Interviewer: The target is a TIGR00299 family protein from unclassified Candidatus Altiarchaeales.

Target sequence: MSEKEKIIMLETDLDDCTPEVLSYLMERVMRENALDIQVISAVMKKGRLGFLVRVLVREEDAERISNILMQETGTLGVRVIPVLKRYEAKRELVELEVIVSGEKESVRVKNSGYKLKPEYDDVRRLALKHGLSFRGVLDLVEKSLVDD

Starting minibinder: SELIQLKRERRGNFLIDVYKVIDGDDTFLAAFVRKDNDDSSGRKKRYVFIMADDPDDEDIDDILDMVDEFLDELQ

Computed backbone of the complex, before any changes:
């Protein structure tokens, strides 16, 4: 009985789902507090083309989101696969101040101990606001964090 | 993007690196400012200054002046 959040992977195979239904499903499960969803193209039995759908959820949401999967896709079953353990990298958030023509901006940077990853939304906002390319801002932010 | 180091200067406890940045057809100037010898507790003070399309030698002095003004306000 760990204090840690219990995570469940819900999994189902689809071979008759339209792209429109699949797109809506992805949107809906995330709106319903799923942690993540992946749709994987697969060659199914007898060479049928289909999808493997994986949804990462908190244990308390597993039954509810399984019902959504069945309702929206017509799948007859959802596999419930407990995630036994997650090894997680260290998470530290660093703020970088960027001054563009006298205007102060902030870019948050995630530090895992292995890699520095600028926040996408902050880089995008700075790039759009100041007419800079996304790649240009990203390169500047990454360069600023290197000690040499 | 291509970054070409133009200058490195020190202002008190801060190290300042000035780069010419070539990003496709765009060229601009950036100054990277970090506190020299930050404490080891993991808090690092860093700043990035961006200035001028198609910079010249005067712009290098201008960005350094902006950095100086900013650092004076911190102290």
């Amino acid at each position: 009985m760990s204090e840690k959040e219990k995570i469940i992977m819900l999994e189902t195979d689809l071979d008759d789902c339209t792209p429109e239904v699949l797109s809506y499903l992805m949107e809906r499960v995330m709106r319903e507090n799923a942690l993540d969803i992946q749709v994987i193209s697969a060659v199914m039995k007898k060479g049928r083309l289909g999808f493997l759908v994986r949804v990462l959820v908190r244990e308390e949401d597993a039954e509810r989101i399984s019902n959504i999967l069945m309702q929206e896709t017509g799948t007859l079953g959802v596999r419930v696969i407990p995630v036994l353990k997650r090894y997680e990298a260290k998470r530290e958030l660093v703020e970088l101040e960027v001054i563009v023509s006298g205007e102060k901006e902030s870019v948050r940077v995630k530090n895992s101990g292995y890699k520095l990853k600028p926040e996408y939304d902050d880089v995008r906002r700075l790039a759009l606001k100041h007419g800079l390319s996304f790649r240009g801002v990203l390169d500047l932010v990454e360069k600023s964090l290197v000690d040499d | 993007s291509e970054l070409i180091q133009l200058k490195r200067e020190r202002r008190g406890n801060f190290l300042i690196d000035v780069y010419k940045v070539i990003d496709g057809d765009d060229t601009f100037l950036a100054a990277f400012v970090r506190k020299d010898n930050d404490d080891s507790s993991g808090r690092k003070k860093r700043y990035v200054f961006i200035m001028a399309d198609d910079p010249d030698d005067e712009d290098i002095d201008d960005i350094l002046d902006m950095v100086d003004e900013f650092l004076d306000e911190l102290q």

Designer: All structures and outcomes here are computed predictions, not laboratory measurements.

Interviewer: What happens with aspartate in place of the binder's Asn13?

Designer: This loop residue has no lasting contact with the target, and the candidate scores level with the starting design. Aspartate makes no contact either, which probably explains it. Asn13 stays.

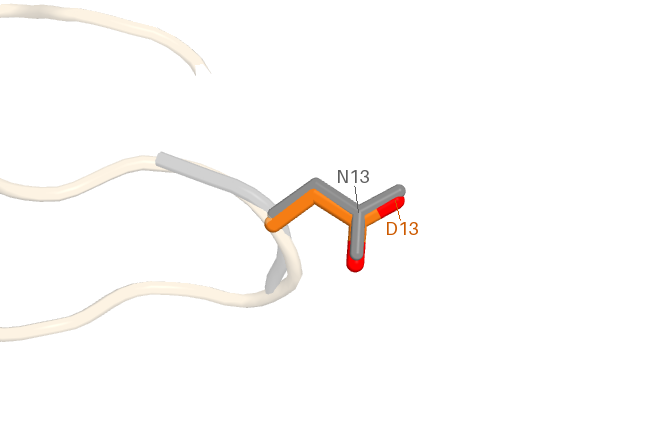
Aspartate (orange) in place of Asn13 (gray); target residues are blue in close-ups, but none is near enough here. These views use one predicted model apiece and draw its polar contacts as dashes; some don't hold up in repeat predictions, and the text doesn't count them.

Interviewer: And lysine in place of Val48?

Designer: Val48, in strand 4, rests against the target's Leu96 and Val98, while its backbone pairs with Glu97 and Ile99. The substitution is computed to be highly unfavorable. No reliable pose emerges, but a long, charged side chain plausibly fits this hydrophobic spot poorly.

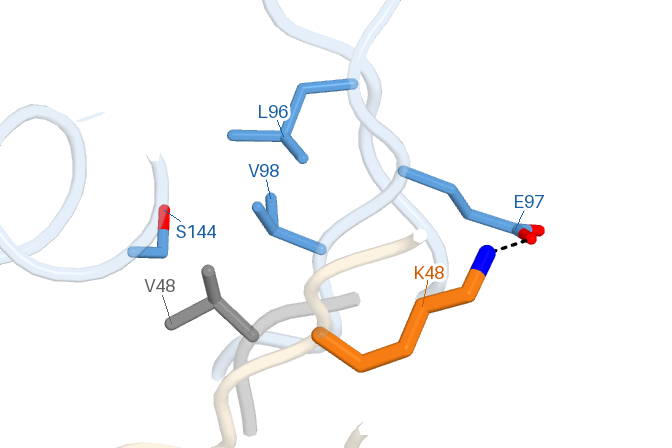
Lysine in place of Val48, with target Leu96, Glu97, Val98 and Ser144.

Interviewer: What about serine in place of Arg46, on the same strand?

Designer: Arg46 forms a salt bridge with the target's Asp147, lies against Leu145 and hydrogen-bonds to Ser144's backbone. The modelled interface deteriorates. Serine gains a backbone bond to Glu97 but seems too short to replace those interactions.

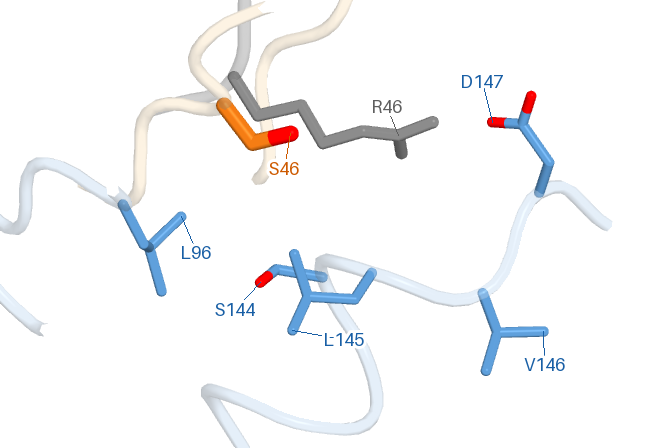
Serine in place of Arg46, with target Leu96 and Ser144 through Asp147.

Interviewer: Glutamine in place of Asp23?

Designer: Asp23, in strand 2, hydrogen-bonds to the target's Ser133. This candidate scores below the working design. Glutamine only grazes Ser133, Gly136 and Val137. Losing the negative charge may matter, since an acid suits the start of a helix, here beginning with Arg135.

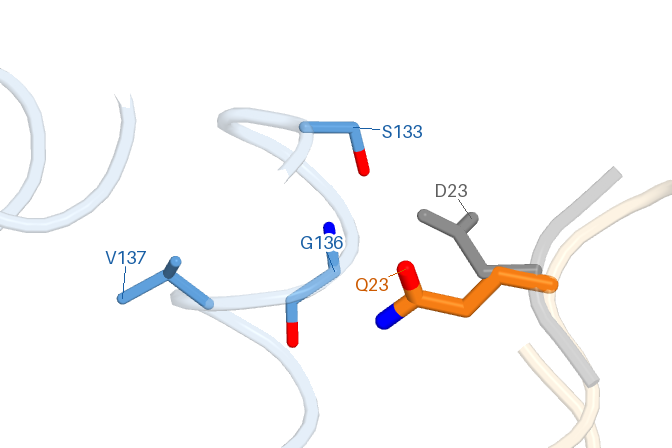
Glutamine in place of Asp23, with target Ser133, Gly136 and Val137.

Interviewer: How does histidine in place of Ser1 fare?

Designer: The terminal serine hydrogen-bonds to the target's Asp139 through both backbone and side chain. The candidate is expected to be a weaker binder. Histidine still bonds to Asp139 and touches Gly136, but the backbone bond disappears, as does the pairing of binder Ile50 with target Ser101. The larger ring may unsettle the fit.

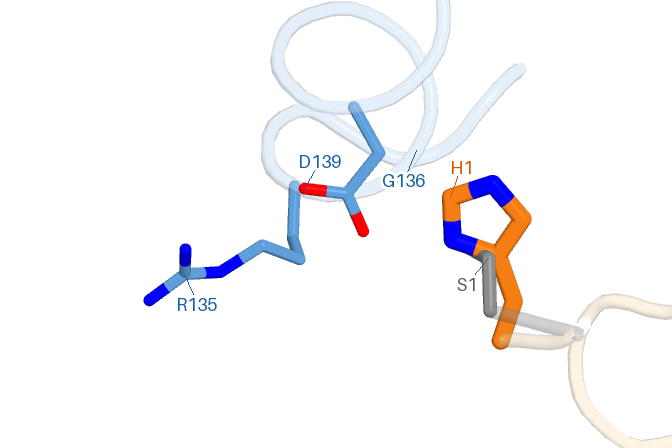
Histidine in place of Ser1, with target Arg135, Gly136 and Asp139.

Interviewer: And isoleucine in place of Tyr47?

Designer: Tyr47 sits in strand 4 against the target's Glu97. The substitution is predicted to stabilize the complex and enters the working design. Isoleucine keeps that contact, while binder Leu3 and Val21 gain contacts with target Asp139 and Gly136. Beta-branched residues favor strands, so it may steady the pairing with the target.

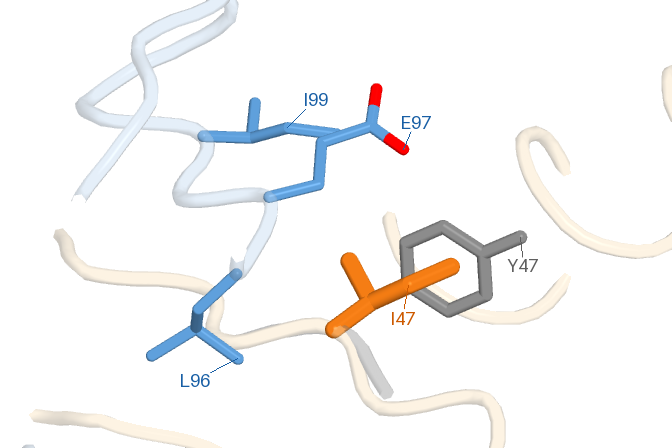
Isoleucine in place of Tyr47, with target Leu96, Glu97 and Ile99.

Interviewer: What does asparagine in place of Ala52 do?

Designer: Ala52 is a loop residue without a steady target contact. The computed effect is neutral, so alanine stays. Asparagine bonds to the backbone of the target's His130 and touches Leu132, but the bond may merely replace one to water.

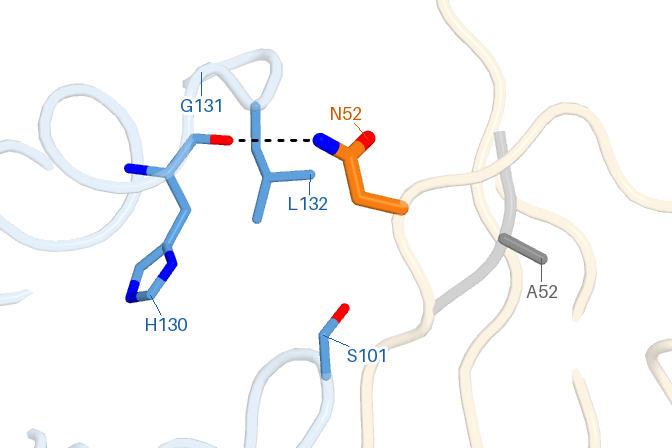
Asparagine in place of Ala52, with target Ser101, His130, Gly131 and Leu132.

Interviewer: Alanine in place of Val48?

Designer: In the working design, valine nestles among the target's Leu96, Val98 and Leu140. The modelled interface deteriorates sharply. Alanine only brushes the target, and the backbone pairing is lost here and between binder Ile50 and target Ser101. Taken with lysine, this suggests a need for nonpolar bulk.

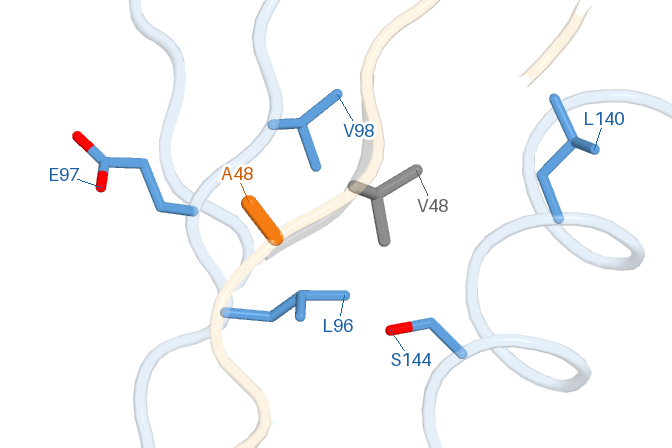
Alanine in place of Val48, with target Leu96, Glu97, Val98, Leu140 and Ser144.

Interviewer: What about tryptophan in place of Asp23?

Designer: The aspartate bonds to the target's Ser133 and now also lies against Arg135. The candidate scores far below the working design. Tryptophan reaches Gly136 and Val137 instead, and binder Val21 loses touch with Gly136 and Leu140. It removes the charge, as glutamine does, and probably crowds the site too.

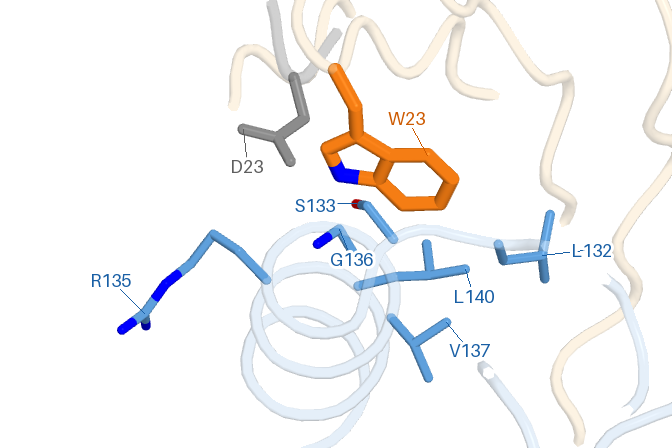
Tryptophan in place of Asp23, with target Ser133, Arg135, Gly136 and Val137.

Interviewer: And glutamate in place of Ile50?

Designer: Ile50, in strand 4, contacts the target's Val98, Val100, Leu132 and Leu140, and pairs its backbone with Ile99 and Ser101. This is predicted to destabilize the complex severely. The binder shifts, leaving glutamate bonded to Ser101, presumably because burying a charge among those hydrophobic residues is costly.

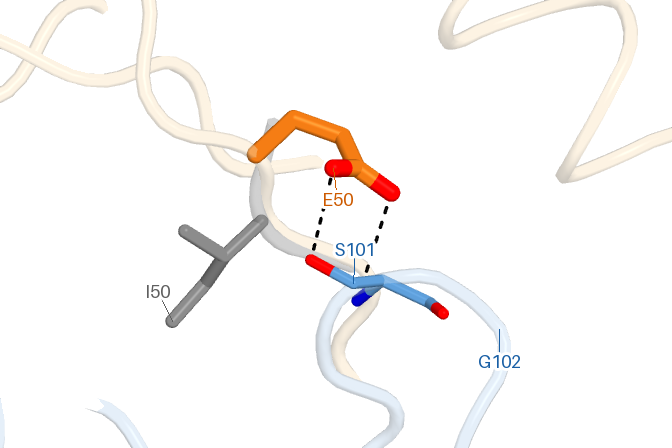
Glutamate in place of Ile50, with target Ser101 and Gly102 and the old binder overlaid on the new pose.

Interviewer: Glutamine in place of Tyr19?

Designer: Tyr19, in strand 2, leans on the target's Lys143. The candidate is expected to be a much weaker binder. Glutamine still touches Lys143, though binder Leu3 and Val21 lose contacts. A broad aromatic ring may support the lysine and these neighbors better.

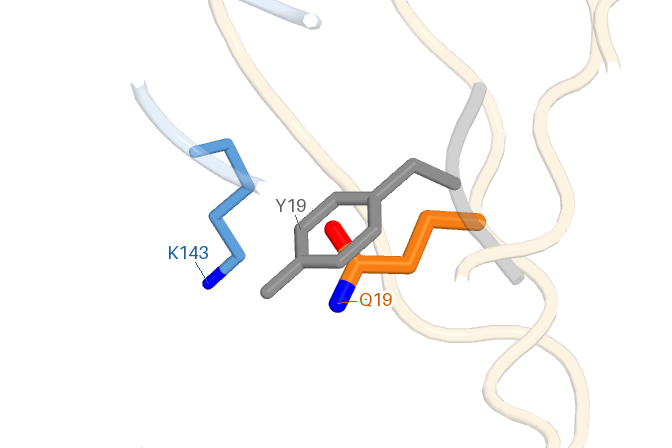
Glutamine in place of Tyr19, with target Lys143.

Interviewer: How about isoleucine in place of Arg43?

Designer: This loop arginine forms a salt bridge with the target's Glu92. The modelled interface holds steady, and Arg43 is kept. Isoleucine lies against Val94 and Leu116, perhaps an even trade of charge pairing for hydrophobic contact.

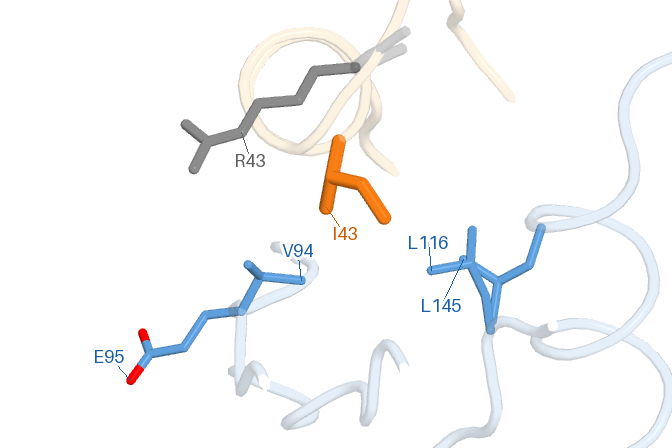
Isoleucine in place of Arg43, with target Val94, Glu95, Leu116 and Leu145 and the old binder overlaid on the new pose.

Interviewer: And asparagine in place of Arg34?

Designer: Arg34 extends from strand 3 to a salt bridge with the target's Asp148. The substitution is computed to be unfavorable. Asparagine holds no lasting contact, probably lacking the reach and charge for this acidic tail.

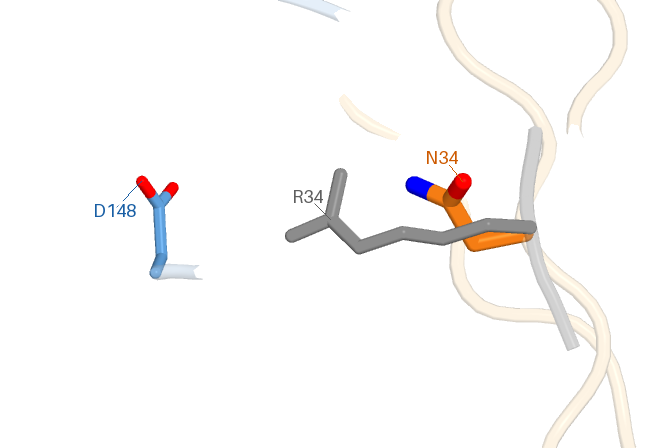
Asparagine in place of Arg34, with target Asp148.

Interviewer: What happens with arginine in place of Phe70?

Designer: Phe70, on the binder's helix, rests on the target's Glu97 and Ile99. This candidate scores above the working design and replaces it. Arginine keeps the Ile99 contact and adds a salt bridge to Glu97, which apparently outweighs any repulsion from the target's nearby Lys104.

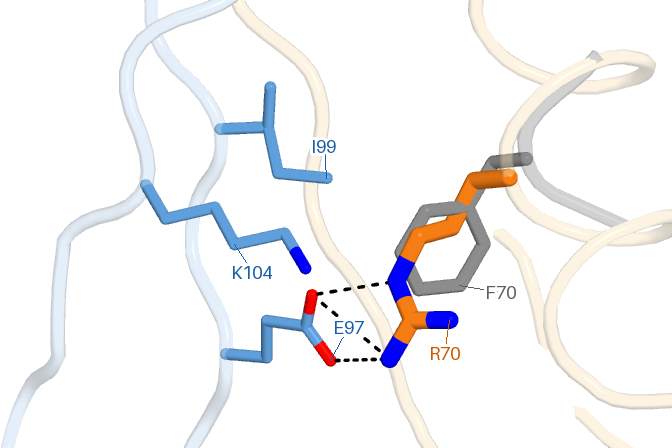
Arginine in place of Phe70, with target Glu97, Ile99 and Lys104.

Interviewer: Isoleucine in place of Phe32?

Designer: Phe32, in strand 3, lies against the target's Lys143 and Ser144. The modelled interface improves, and the substitution is carried forward. Isoleucine also reaches Leu140, while binder Arg34 exchanges its Asp148 salt bridge for bonds to the backbone of Lys143 and Val146. The smaller side chain may seat better against the target's helix.

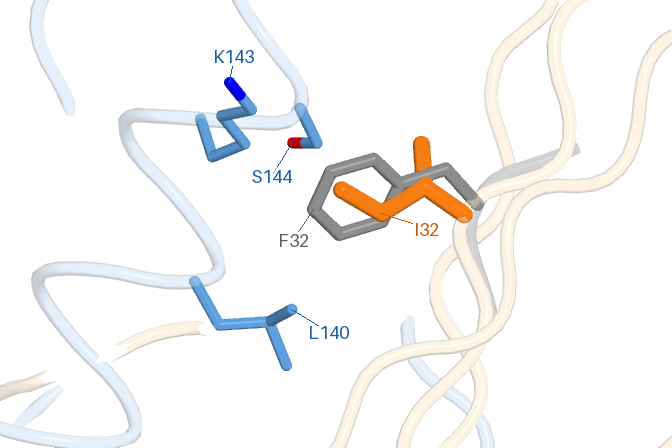
Isoleucine in place of Phe32, with target Leu140, Lys143 and Ser144.

Interviewer: What about asparagine in place of Asp17?

Designer: Asp17, in strand 2, sits near the like charge of the target's Asp148. The candidate scores about the same, so Asp17 remains. Asparagine removes the repulsion and hydrogen-bonds to Asp148; the contacts don't explain why nothing is gained.

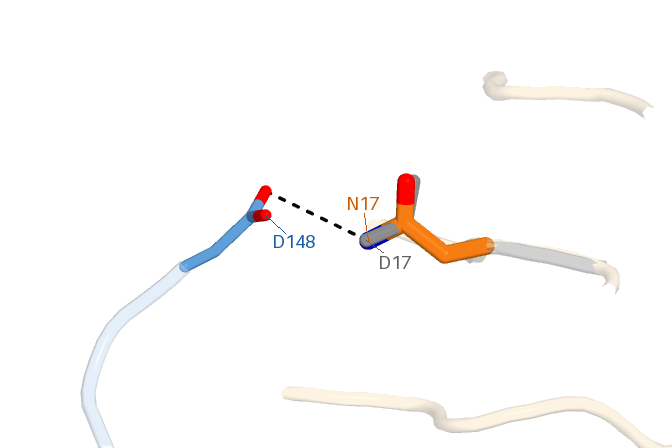
Asparagine in place of Asp17, with target Asp148.

Interviewer: And glutamate in place of Asp23?

Designer: Aspartate still bonds to the target's Ser133 and touches Arg135. Predicted stability is essentially unchanged, and aspartate is retained. Glutamate touches both residues but loses the hydrogen bond and approaches the like-charged Asp139. Considering glutamine and tryptophan, the negative charge seems more important than that bond.

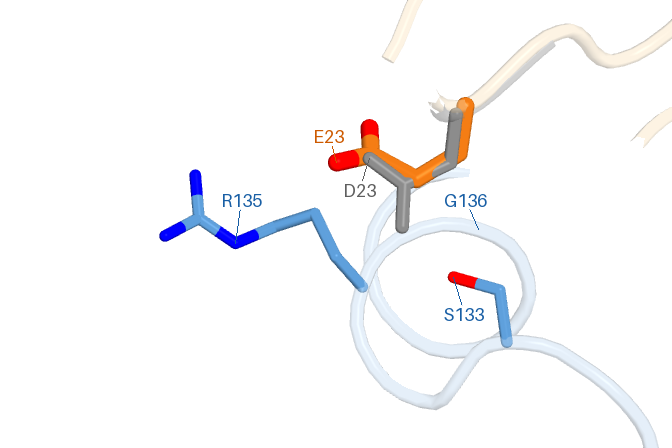
Glutamate in place of Asp23, with target Ser133, Arg135 and Gly136.

Interviewer: Which design comes out best overall?

Designer: The one with isoleucine in place of Tyr47, arginine in place of Phe70 and isoleucine in place of Phe32. It scores far above the start, with a confidently predicted interface.

Its sequence: SELIQLKRERRGNFLIDVYKVIDGDDTFLAAIVRKDNDDSSGRKKRIVFIMADDPDDEDIDDILDMVDERLDELQ

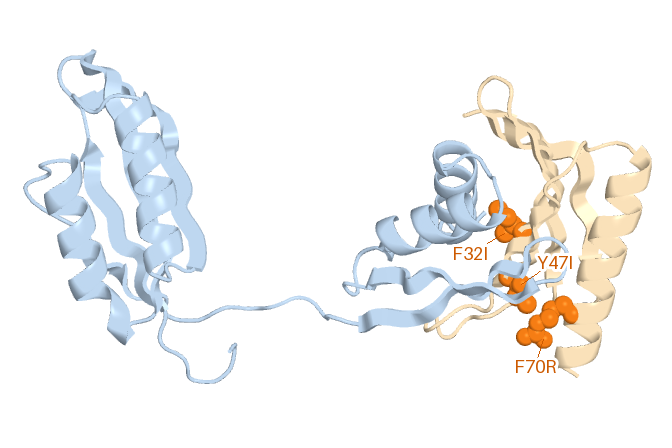
The final complex, with the target pale blue, the binder pale orange and the changed side chains as orange spheres.

Interviewer: What does this target want from a binder?

Designer: The predictions favor a strand paired with the target's Glu97, Ile99 and Ser101, with binder Val48 and Ile50 filling the hydrophobic patch around Leu96, Val98, Val100 and Leu140. Isoleucine suits binder positions 32 and 47. Against the target's helix, they favor tyrosine at 19 beside Lys143, serine at 1 beside Asp139 and an acid at 23 near Ser133 and Arg135. Arginine suits 34 and 46, facing the target's tail, and 70, facing Glu97.

They disfavor charge at 48 or 50, shrinking Val48, neutral or bulky replacements for Asp23, and short polar replacements for Arg34 or Arg46. Added contacts at binder positions 17, 43 and 52 bring no predicted benefit.